Scientist: The target is a probable nicotinate-nucleotide adenylyltransferase from unclassified Flavobacteriales: MKQIGLFFGTFNPFHVGHKIIANYFYHHSSLEEVWFVVSPESPFKKNKKILDKNHRLNIIRQEILDVKYLKATDIEFDIIQPSYTIDTMVKLSEKYNHNFSIIMGADNLTHIHKWKNYEELLNSYHFYIYPRPGFEFNYSYSNITYMKEAPIVQISASSIRSYIKQGIDASFLVPHKAWNYIDKMNFYKK

The starting design is a 66-residue minibinder: GYEELEDMLVNAVEFAVKNGISREELKEILQKIFYSYMDKNKLQLMNIYEAIDDFLEYYDDLKAKQ

A model of the two together, with the target as the first chain:
């Protein structure tokens, strides 16, 4: 079975921080691929700044076209929203004969006990955890790997959107092909 | 659900702007609202860190209009 790490996000937009973390996990684990799982919508309906899901997906796919161990999936696009991580894992396992692991930040792990079917998630899947400033890692589970040496990346999608709106050059915060797509389409300028 | 949570977060941002509550204090307020409501209602949100930043972006936008 192929070993796949799942990196969930809205990617509004995808940025260098996402790419740095995904690349780090590929090279410092037994993962054979890392898949970006693109959220189809924000659970917050008043957010007018979220780019259409197909554009968010295409931005990632353009950026990773030449990187064979990175993929982006629209698996959640057909799930009735709001979606839960356990439901996505079940759908992926039904569709593919792969071994799926979950990549998440230390901030999310702190609250995993509040997730739908969190015990099943923790018992069924391996977790790869990247560090987040202000969140200590104190878990001792055999199926959780803390990537302590992963780069701490303090880049946010909201800052990138703010820079673009203000006319500040955000191109250094977004990978080259992803930036070209965003810039050509004039996304986030409103 | 998420709509009620969103209303609470939006209201907190608007209150903070009107009453001169700092961005740092608002971040703490948003975190408390987020985690308390999600725990009580068994909601799940991947990327909580990004969601809080989105509401702080709204605060910044409102402050710029003052």
């Amino acid at each position: 079975m192929k070993q796949i790490g799942l990196f969930f996000g809205t990617f509004n937009p995808f940025h260098v921080g996402h790419k740095i973390i995904a690349n780090y996990f590929y090279h410092h684990s037994s993962l054979e691929e890392v898949w970006f799982v693109v959220s189809p919508e924000s659970p917050f309906k008043k957010n007018k700044k979220i780019l259409d899901k197909n554009h968010r997906l295409n931005i990632i796919r353009q950026e990773i076209l030449d990187v064979k161990y990175l993929k982006a999936t629209d698996i959640e696009f057909d799930i009735i929203q709001p979606s839960y991580t356990i439901d996505t894992m079940v759908k992926l396992s039904e569709k593919y004969n792969h071994n799926f692991s979950i990549i998440m930040g230390a901030d999310n792990l702190t609250h995993i006990h509040k997730w739908k079917n969190y015990e099943e998630l923790l018992n069924s899947y391996h977790f790869y955890i990247y560090p987040r400033p202000g969140f200590e890692f104190n878990y001792s589970y055999s199926n959780i790997t803390y990537m302590k040496e992963a780069p701490i990346v303090q880049i946010s999608a909201s800052s990138i959107r703010s820079y673009i709106k203000q006319g500040i050059d955000a191109s250094f915060l977004v990978p080259h092909k992803a930036w070209n797509y965003i810039d050509k389409m004039n996304f986030y300028k409103k | 659900g998420y709509e009620e949570l969103e209303d609470m977060l939006v209201n907190a941002v608007e209150f903070a702007v009107k009453n001169g509550i700092s961005r740092e204090e608002l971040k703490e307020i948003l975190q408390k609202i987020f985690y308390s409501y999600m725990d009580k209602n068994k909601l799940q949100l991947m990327n909580i860190y990004e969601a809080i930043d989105d509401f702080l972006e709204y605060y910044d936008d409102l402050k710029a209009k003052q």

How does it sit on the target?

Colleague: All structures and binding outcomes here are computed, and none is backed by experiment. The binder's three helices and a loop gather L5, L9, F34, L45 and F55 around target F44, a loop residue. Beside it, binder E6 hydrogen bonds to the backbone of target K45 and K46. The binder's loop sets Q44 against target Y84, T85 and W115, and M46 against target F8, M104 and W115. On helix 3, binder D54, E57 and D61 form salt bridges with target K49 or R161.

Scientist: Which direction does binding move with E6->L and F55->R in the binder?

Colleague: Downward, by prediction. Leucine cannot make the side-chain hydrogen bonds E6 offers the target backbone, and arginine puts a charge where F55 rests on target F44. Either could hurt, but the variant has no reliable placement to inspect.

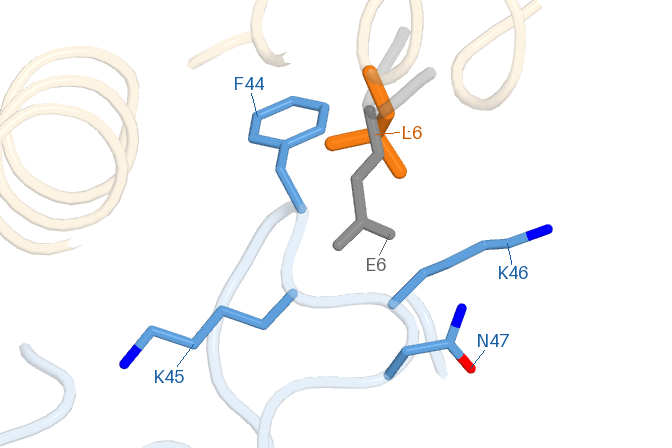
Binder E6->L is shown near target F44, K45 and K46, with the old side chain gray, the new one orange and target residues blue. In every panel, a dashed line is a polar contact in that particular model; the description keeps to bonds found in a majority of the models.

Scientist: Any binding penalty from E6->Y with D39->Q?

Colleague: Yes, a predicted penalty. Tyrosine replaces the carboxylate holding the target's K45 and K46 backbone with a bulky ring, while glutamine removes a negative charge from helix 2 beside target K114. Where the new side chains settle is uncertain.

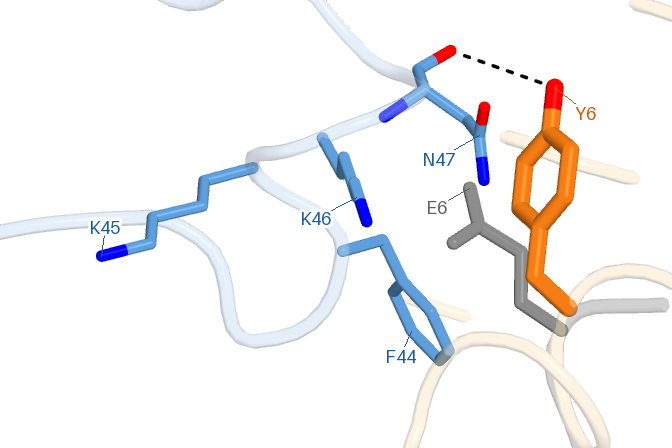
Binder E6->Y is shown beside target F44, K45 and K46.

Scientist: Would one expect E50->R with D61->E to bind less well than the parent sequence?

Colleague: Yes, weaker binding is expected. On helix 3, E50 only grazes target T10, H15, H18 and A157, and D61 forms a salt bridge with target K49. One change reverses a charge and the other lengthens an acid, but without a dependable pose the contacts don't explain the loss.

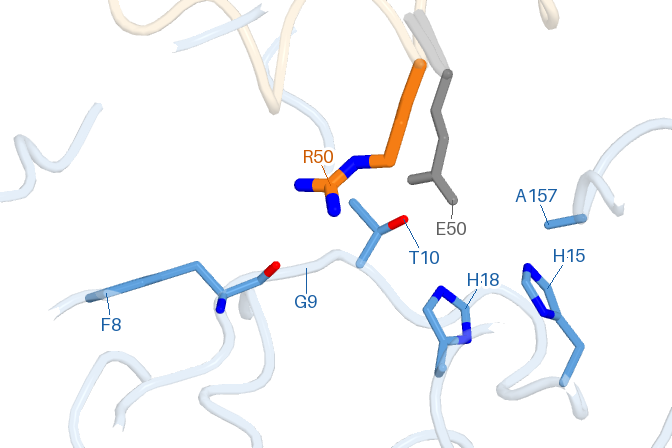
Binder E50->R is shown near target T10, H15, H18 and A157, with the variant overlaid on the parent's pose.

Scientist: Suppose L5->F and D53->L were present. Would this be a poorer binder?

Colleague: Yes, a poorer one in the prediction, with no clear docking position. L5 on helix 1 lies against target F44, where a larger ring may crowd the fit. D53 on helix 3 skims target S156 and S158, polar neighbours that probably offer leucine little.

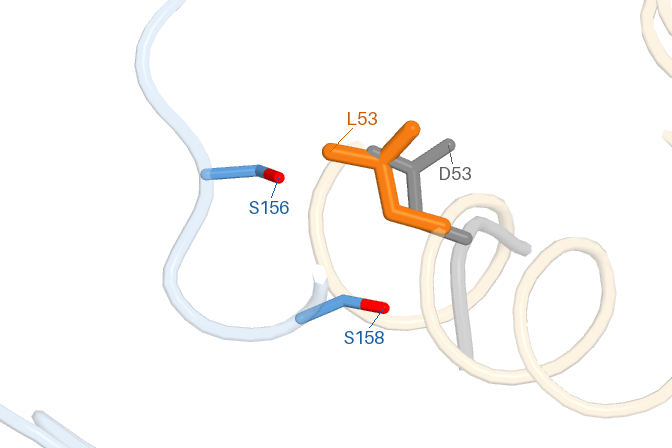
Binder D53->L is shown with target S156 and S158.

Scientist: Is the variant with Q44->E and D54->N a stronger binder?

Colleague: Yes, it is predicted to be much stronger, and it becomes the parent sequence. Binder E44 keeps glutamine's packing against target Y84 and W115 and its hydrogen bond to T85, and adds one to the T85 backbone. A carboxylate is a good partner for a backbone NH, which may explain the gain. However, binder N54 also trades a salt bridge with target R161 for a hydrogen bond, so the credit can't be divided. Elsewhere, binder M46 gains a backbone hydrogen bond to target N108, and binder L45 leaves target P43.

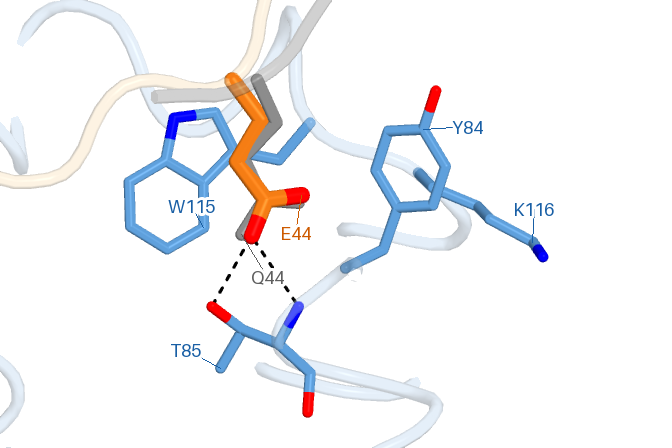
Binder Q44->E is shown among target Y84, T85, W115 and K116.

Scientist: Do L5->R and D39->Q impair binding?

Colleague: Yes, predicted binding is severely impaired, and no trustworthy pose emerges. Arginine brings a charge into the hydrophobic group around target F44. In this parent, D39 hydrogen bonds to target H111 and, through its backbone, to target K114, an arrangement glutamine might disturb.

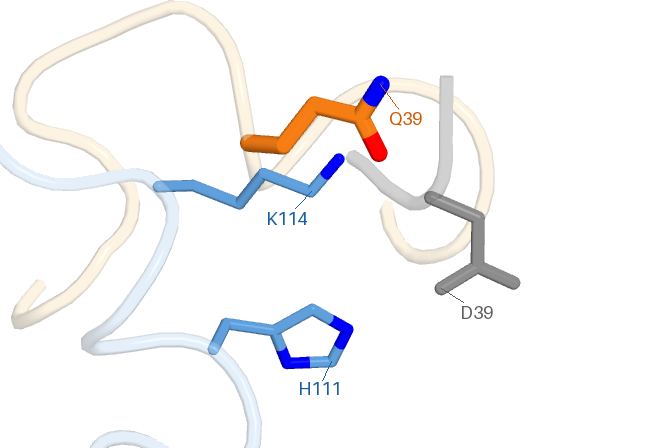
Binder D39->Q is shown near target H111 and K114, with the variant overlaid on the parent's pose.

Scientist: Which way does binding move with E6->F and N54->Q?

Colleague: Sharply downward, as computed. Phenylalanine cannot reproduce E6's hydrogen bonds to the backbone of target K45 and K46. Glutamine keeps N54's amide but may reach too far for target R161. Both are inferences, since the new contacts are unresolved.

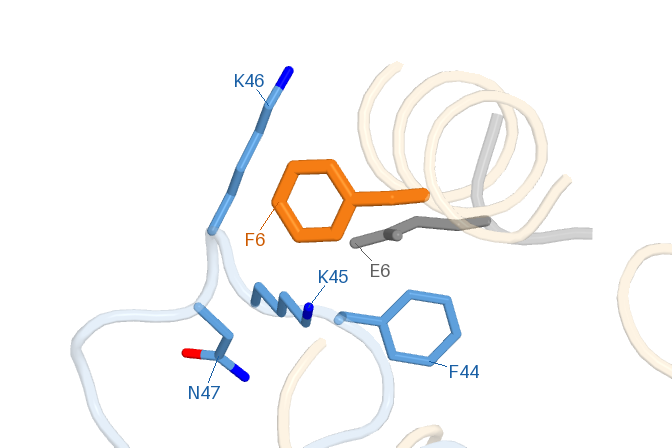
Binder E6->F is shown beside target F44, K45 and K46.

Scientist: Any penalty from E6->D with F34->Y?

Colleague: Yes, a large predicted one, and the binder's position becomes uncertain. Aspartate keeps the charge but may be too short to reach the target's K45 and K46 backbone. Tyrosine adds a hydroxyl to the helix 2 ring touching target F44, where a polar group could be costly to bury.

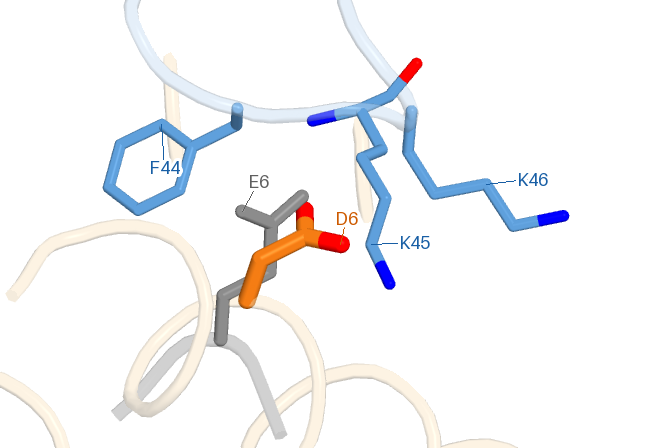
Binder E6->D is shown with target F44, K45 and K46.

Scientist: Would the variant with E6->K and D53->Y be expected to bind less well than the parent sequence?

Colleague: Yes, far weaker binding is predicted. Lysine cannot accept hydrogen bonds from the target backbone as E6 does. D53 now hydrogen bonds to target S158, and tyrosine may be too large for that spot. The variant finds no convincing placement.

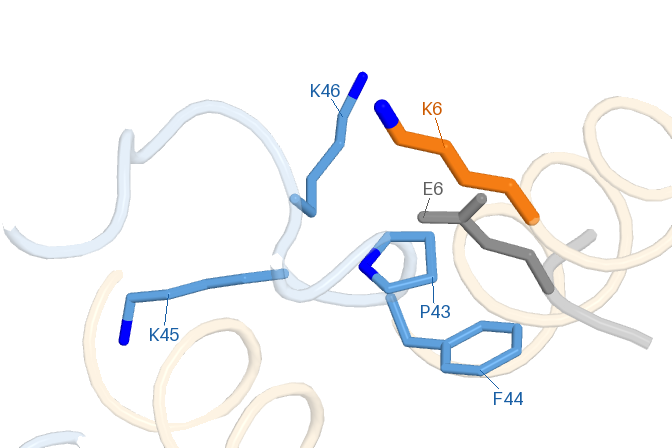
Binder E6->K is shown near target P43, F44, K45 and K46.

Scientist: Suppose M38->L and Y49->E were present. Would the binder be poorer?

Colleague: No, it is modelled as a better one, and both changes join the parent sequence. L38 on helix 2 leans on target H111 as methionine does. Y49 packs against target D107, R132 and F135 and hydrogen bonds to the P133 backbone, whereas E49 only brushes D107, R132 and F135. The backbone hydrogen bond to target N108 passes from binder M46 to N47. The binder's loop may settle better, but the contacts don't readily explain the gain.

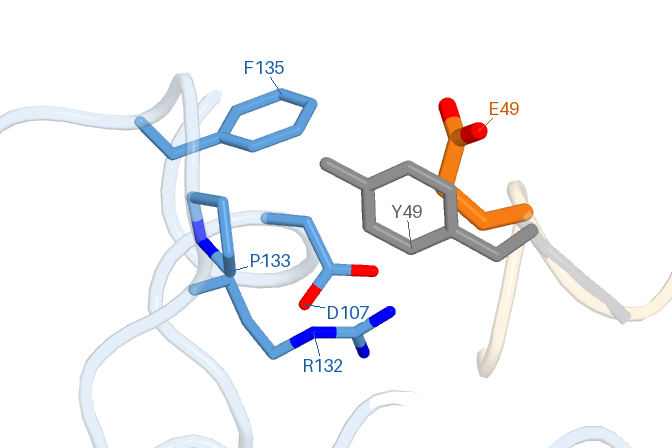
Binder Y49->E is shown with target D107, R132, P133 and F135.

Scientist: Is the variant with K42->G and D61->E stronger?

Colleague: No, it is predicted to be weaker. Binder position 42, in the loop, hardly meets target K114 either way, though glycine could loosen the backbone. D61 forms salt bridges with target K49 and K165, while E61 holds no lasting contact, suggesting that length matters here as well as charge.

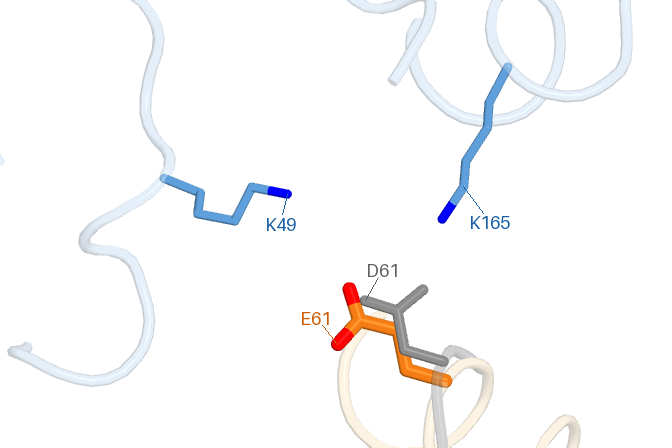
Binder D61->E is shown with target K49 and K165.

Scientist: Do K42->N and E44->R impair binding?

Colleague: Yes, computed binding is greatly impaired. N42 stays at the fringe, near target K114. R44 gives up glutamate's hydrogen bonds to target T85 and its packing against W115, reaching instead to target E76 for a salt bridge and S83 for a hydrogen bond. Binder Y35 loses target F135, and binder D39 loses its bonds to target H111 and K114. The new salt bridge apparently cannot compensate.

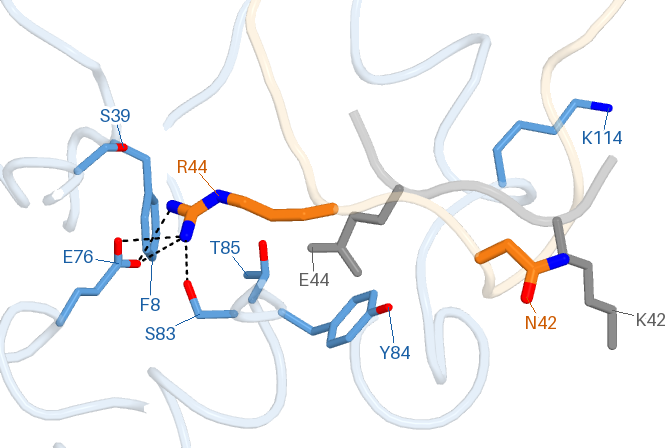
Binder E44->R and K42->N are shown with target E76, S83, Y84, T85 and K114.

Scientist: Which direction does binding move with I48->P and Y58->M?

Colleague: Upward in the prediction, making this the parent sequence. I48 scarcely reaches target D107 and N108, but P48 sits against them. Binder N47 adds a hydrogen bond to target N108, the binder's E49 backbone bonds to target D107, and binder E57 meets target S158. Proline often suits the start of a helix and may steady this end of helix 3. Position 58 goes from no stable contact to a glancing one with target K46, so its contribution is less evident but not excluded.

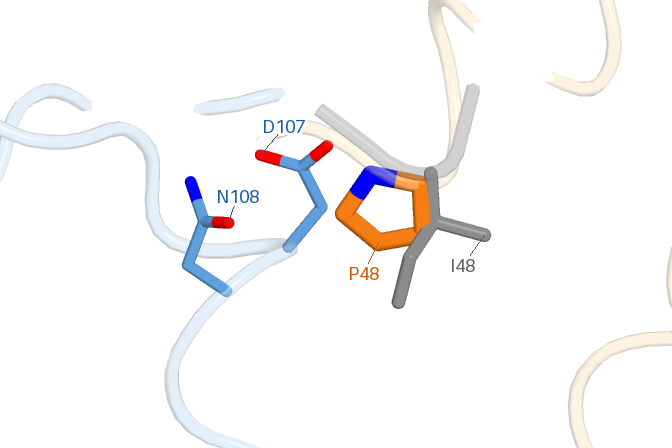
Binder I48->P is shown beside target D107 and N108.

Scientist: Any binding penalty from F34->I with P48->F?

Colleague: Yes, a modelled penalty. I34 loses phenylalanine's contact with target F44. F48 lies against target D107 and H111, but a hydrogen bond from binder N47 to target N108 disappears, as do those from binder E49 to target D107 and binder E44 to target K116. The ring may displace the neighbouring binder loop.

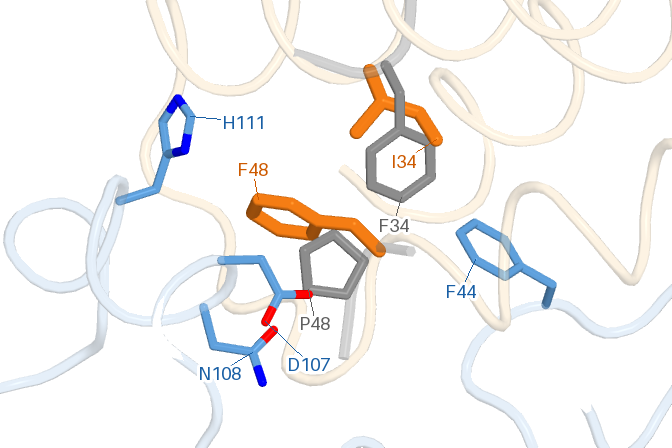
Binder P48->F and F34->I are shown with target F44, D107, N108 and H111.

Scientist: Would one expect M46->Q with N47->F to bind less well?

Colleague: Yes, weaker binding is expected. Q46 keeps methionine's contact with target W115, leaves F8, and hydrogen bonds to target T85 and N108. F47 exchanges asparagine's bonds to target N108 for packing against F8 and G9. Although binder E50 and A51 gain contacts, P48 loses its packing and E49 its backbone bond to target D107. The hold on target D107 and N108 seems worth more than its replacements.

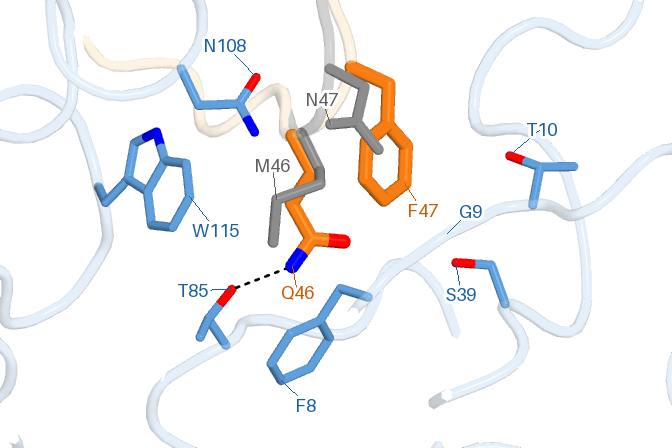
Binder M46->Q and N47->F are shown with target F8, G9, T85, N108 and W115.

Scientist: Suppose D39->E and L43->I were present. Would binding be poorer?

Colleague: No, it is predicted to be about as good, and the parent sequence stays. E39 preserves aspartate's hydrogen bonds to target H111 and K114 and adds packing against H111, so this site appears to accept either acid. Binder loop position 43 remains marginal to target K114 and W115.

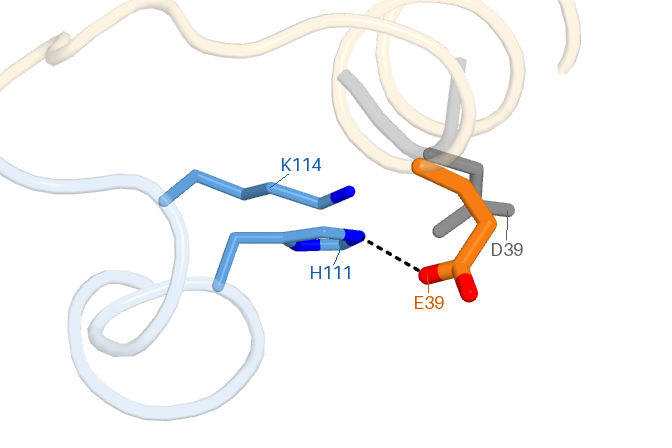
Binder D39->E is shown with target H111 and K114.

Scientist: Is the variant with N47->W and P48->H a stronger binder?

Colleague: No, it is computed to be weaker. W47 abandons target N108 to lie against target F8 and G9 and bond to the F8 backbone. H48 has only a faint touch on target D107 and N108, where proline packs. Binder E49 also loses target D107, and binder F34 loses target F44. Again, large rings seem to unseat this stretch.

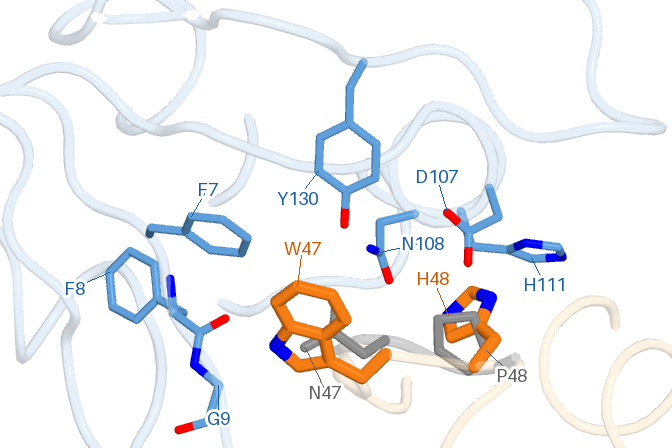
Binder N47->W and P48->H are shown with target F8, G9, D107, N108 and H111.

Scientist: Do L5->A and E49->D impair binding?

Colleague: Yes, predicted binding falls steeply. Alanine hardly reaches target F44, which leucine packs against. E49 bonds through its backbone to target D107 and rests on D107 and F135; the shorter D49 gains a salt bridge to target R132 but puts its charge near D107. Binder Y35 and L38 also lose packing. Both the thinner hydrophobic contact and the repulsion could contribute.

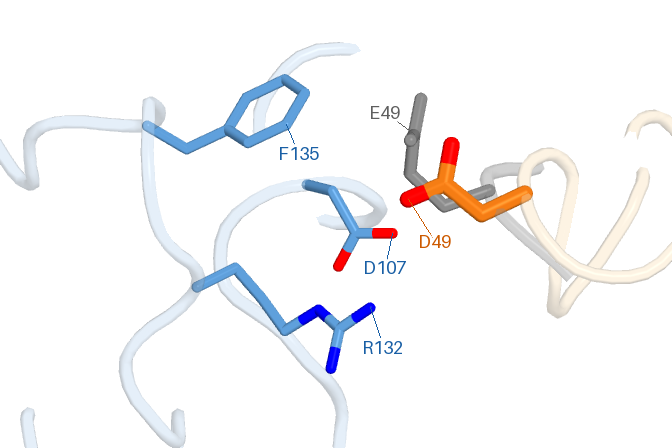
Binder E49->D is shown with target D107, R132 and F135.

Scientist: Which design comes out best overall?

Colleague: The one carrying M38->L, Q44->E, I48->P, Y49->E, D54->N and Y58->M. Its interface is modelled with confidence, and its predicted binding is far better than the starting design's.

Its sequence is: GYEELEDMLVNAVEFAVKNGISREELKEILQKIFYSYLDKNKLELMNPEEAIDNFLEMYDDLKAKQ

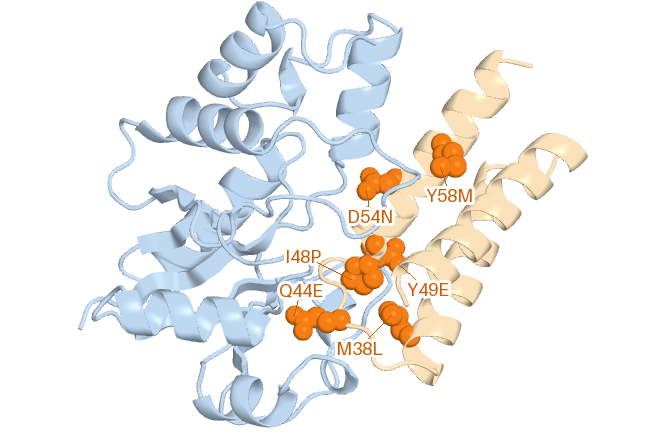
The final complex is shown with the target pale blue, the binder pale orange and side chains that differ from the start as orange spheres.

Scientist: What does this target want from a binder?

Colleague: The changes come in pairs, so individual preferences are inferred. Around target F44, the predictions favor hydrophobic binder residues L5, F34, L45 and F55, with a glutamate at 6 reaching the adjacent target backbone. In the binder's loop, they favor glutamate at 44 for target T85 and methionine at 46 for target F8 and W115. Binder N47, P48 and E49 then fit against target D107 and N108. Target H111 takes leucine at binder position 38 and either acid at 39, while binder N54, E57 and a short acid at 61 meet target R161, K49 and K165.

The predictions disfavor replacing binder E6, resizing or adding polarity to the side chains around target F44, putting arginine at binder position 44, or placing large rings at 47 and 48. They also caution against bulky replacements for binder D53, shortening E49 or lengthening D61. Overall, they favor keeping the hydrogen bonds to the target's backbone and to N108 over gaining new contacts at their expense.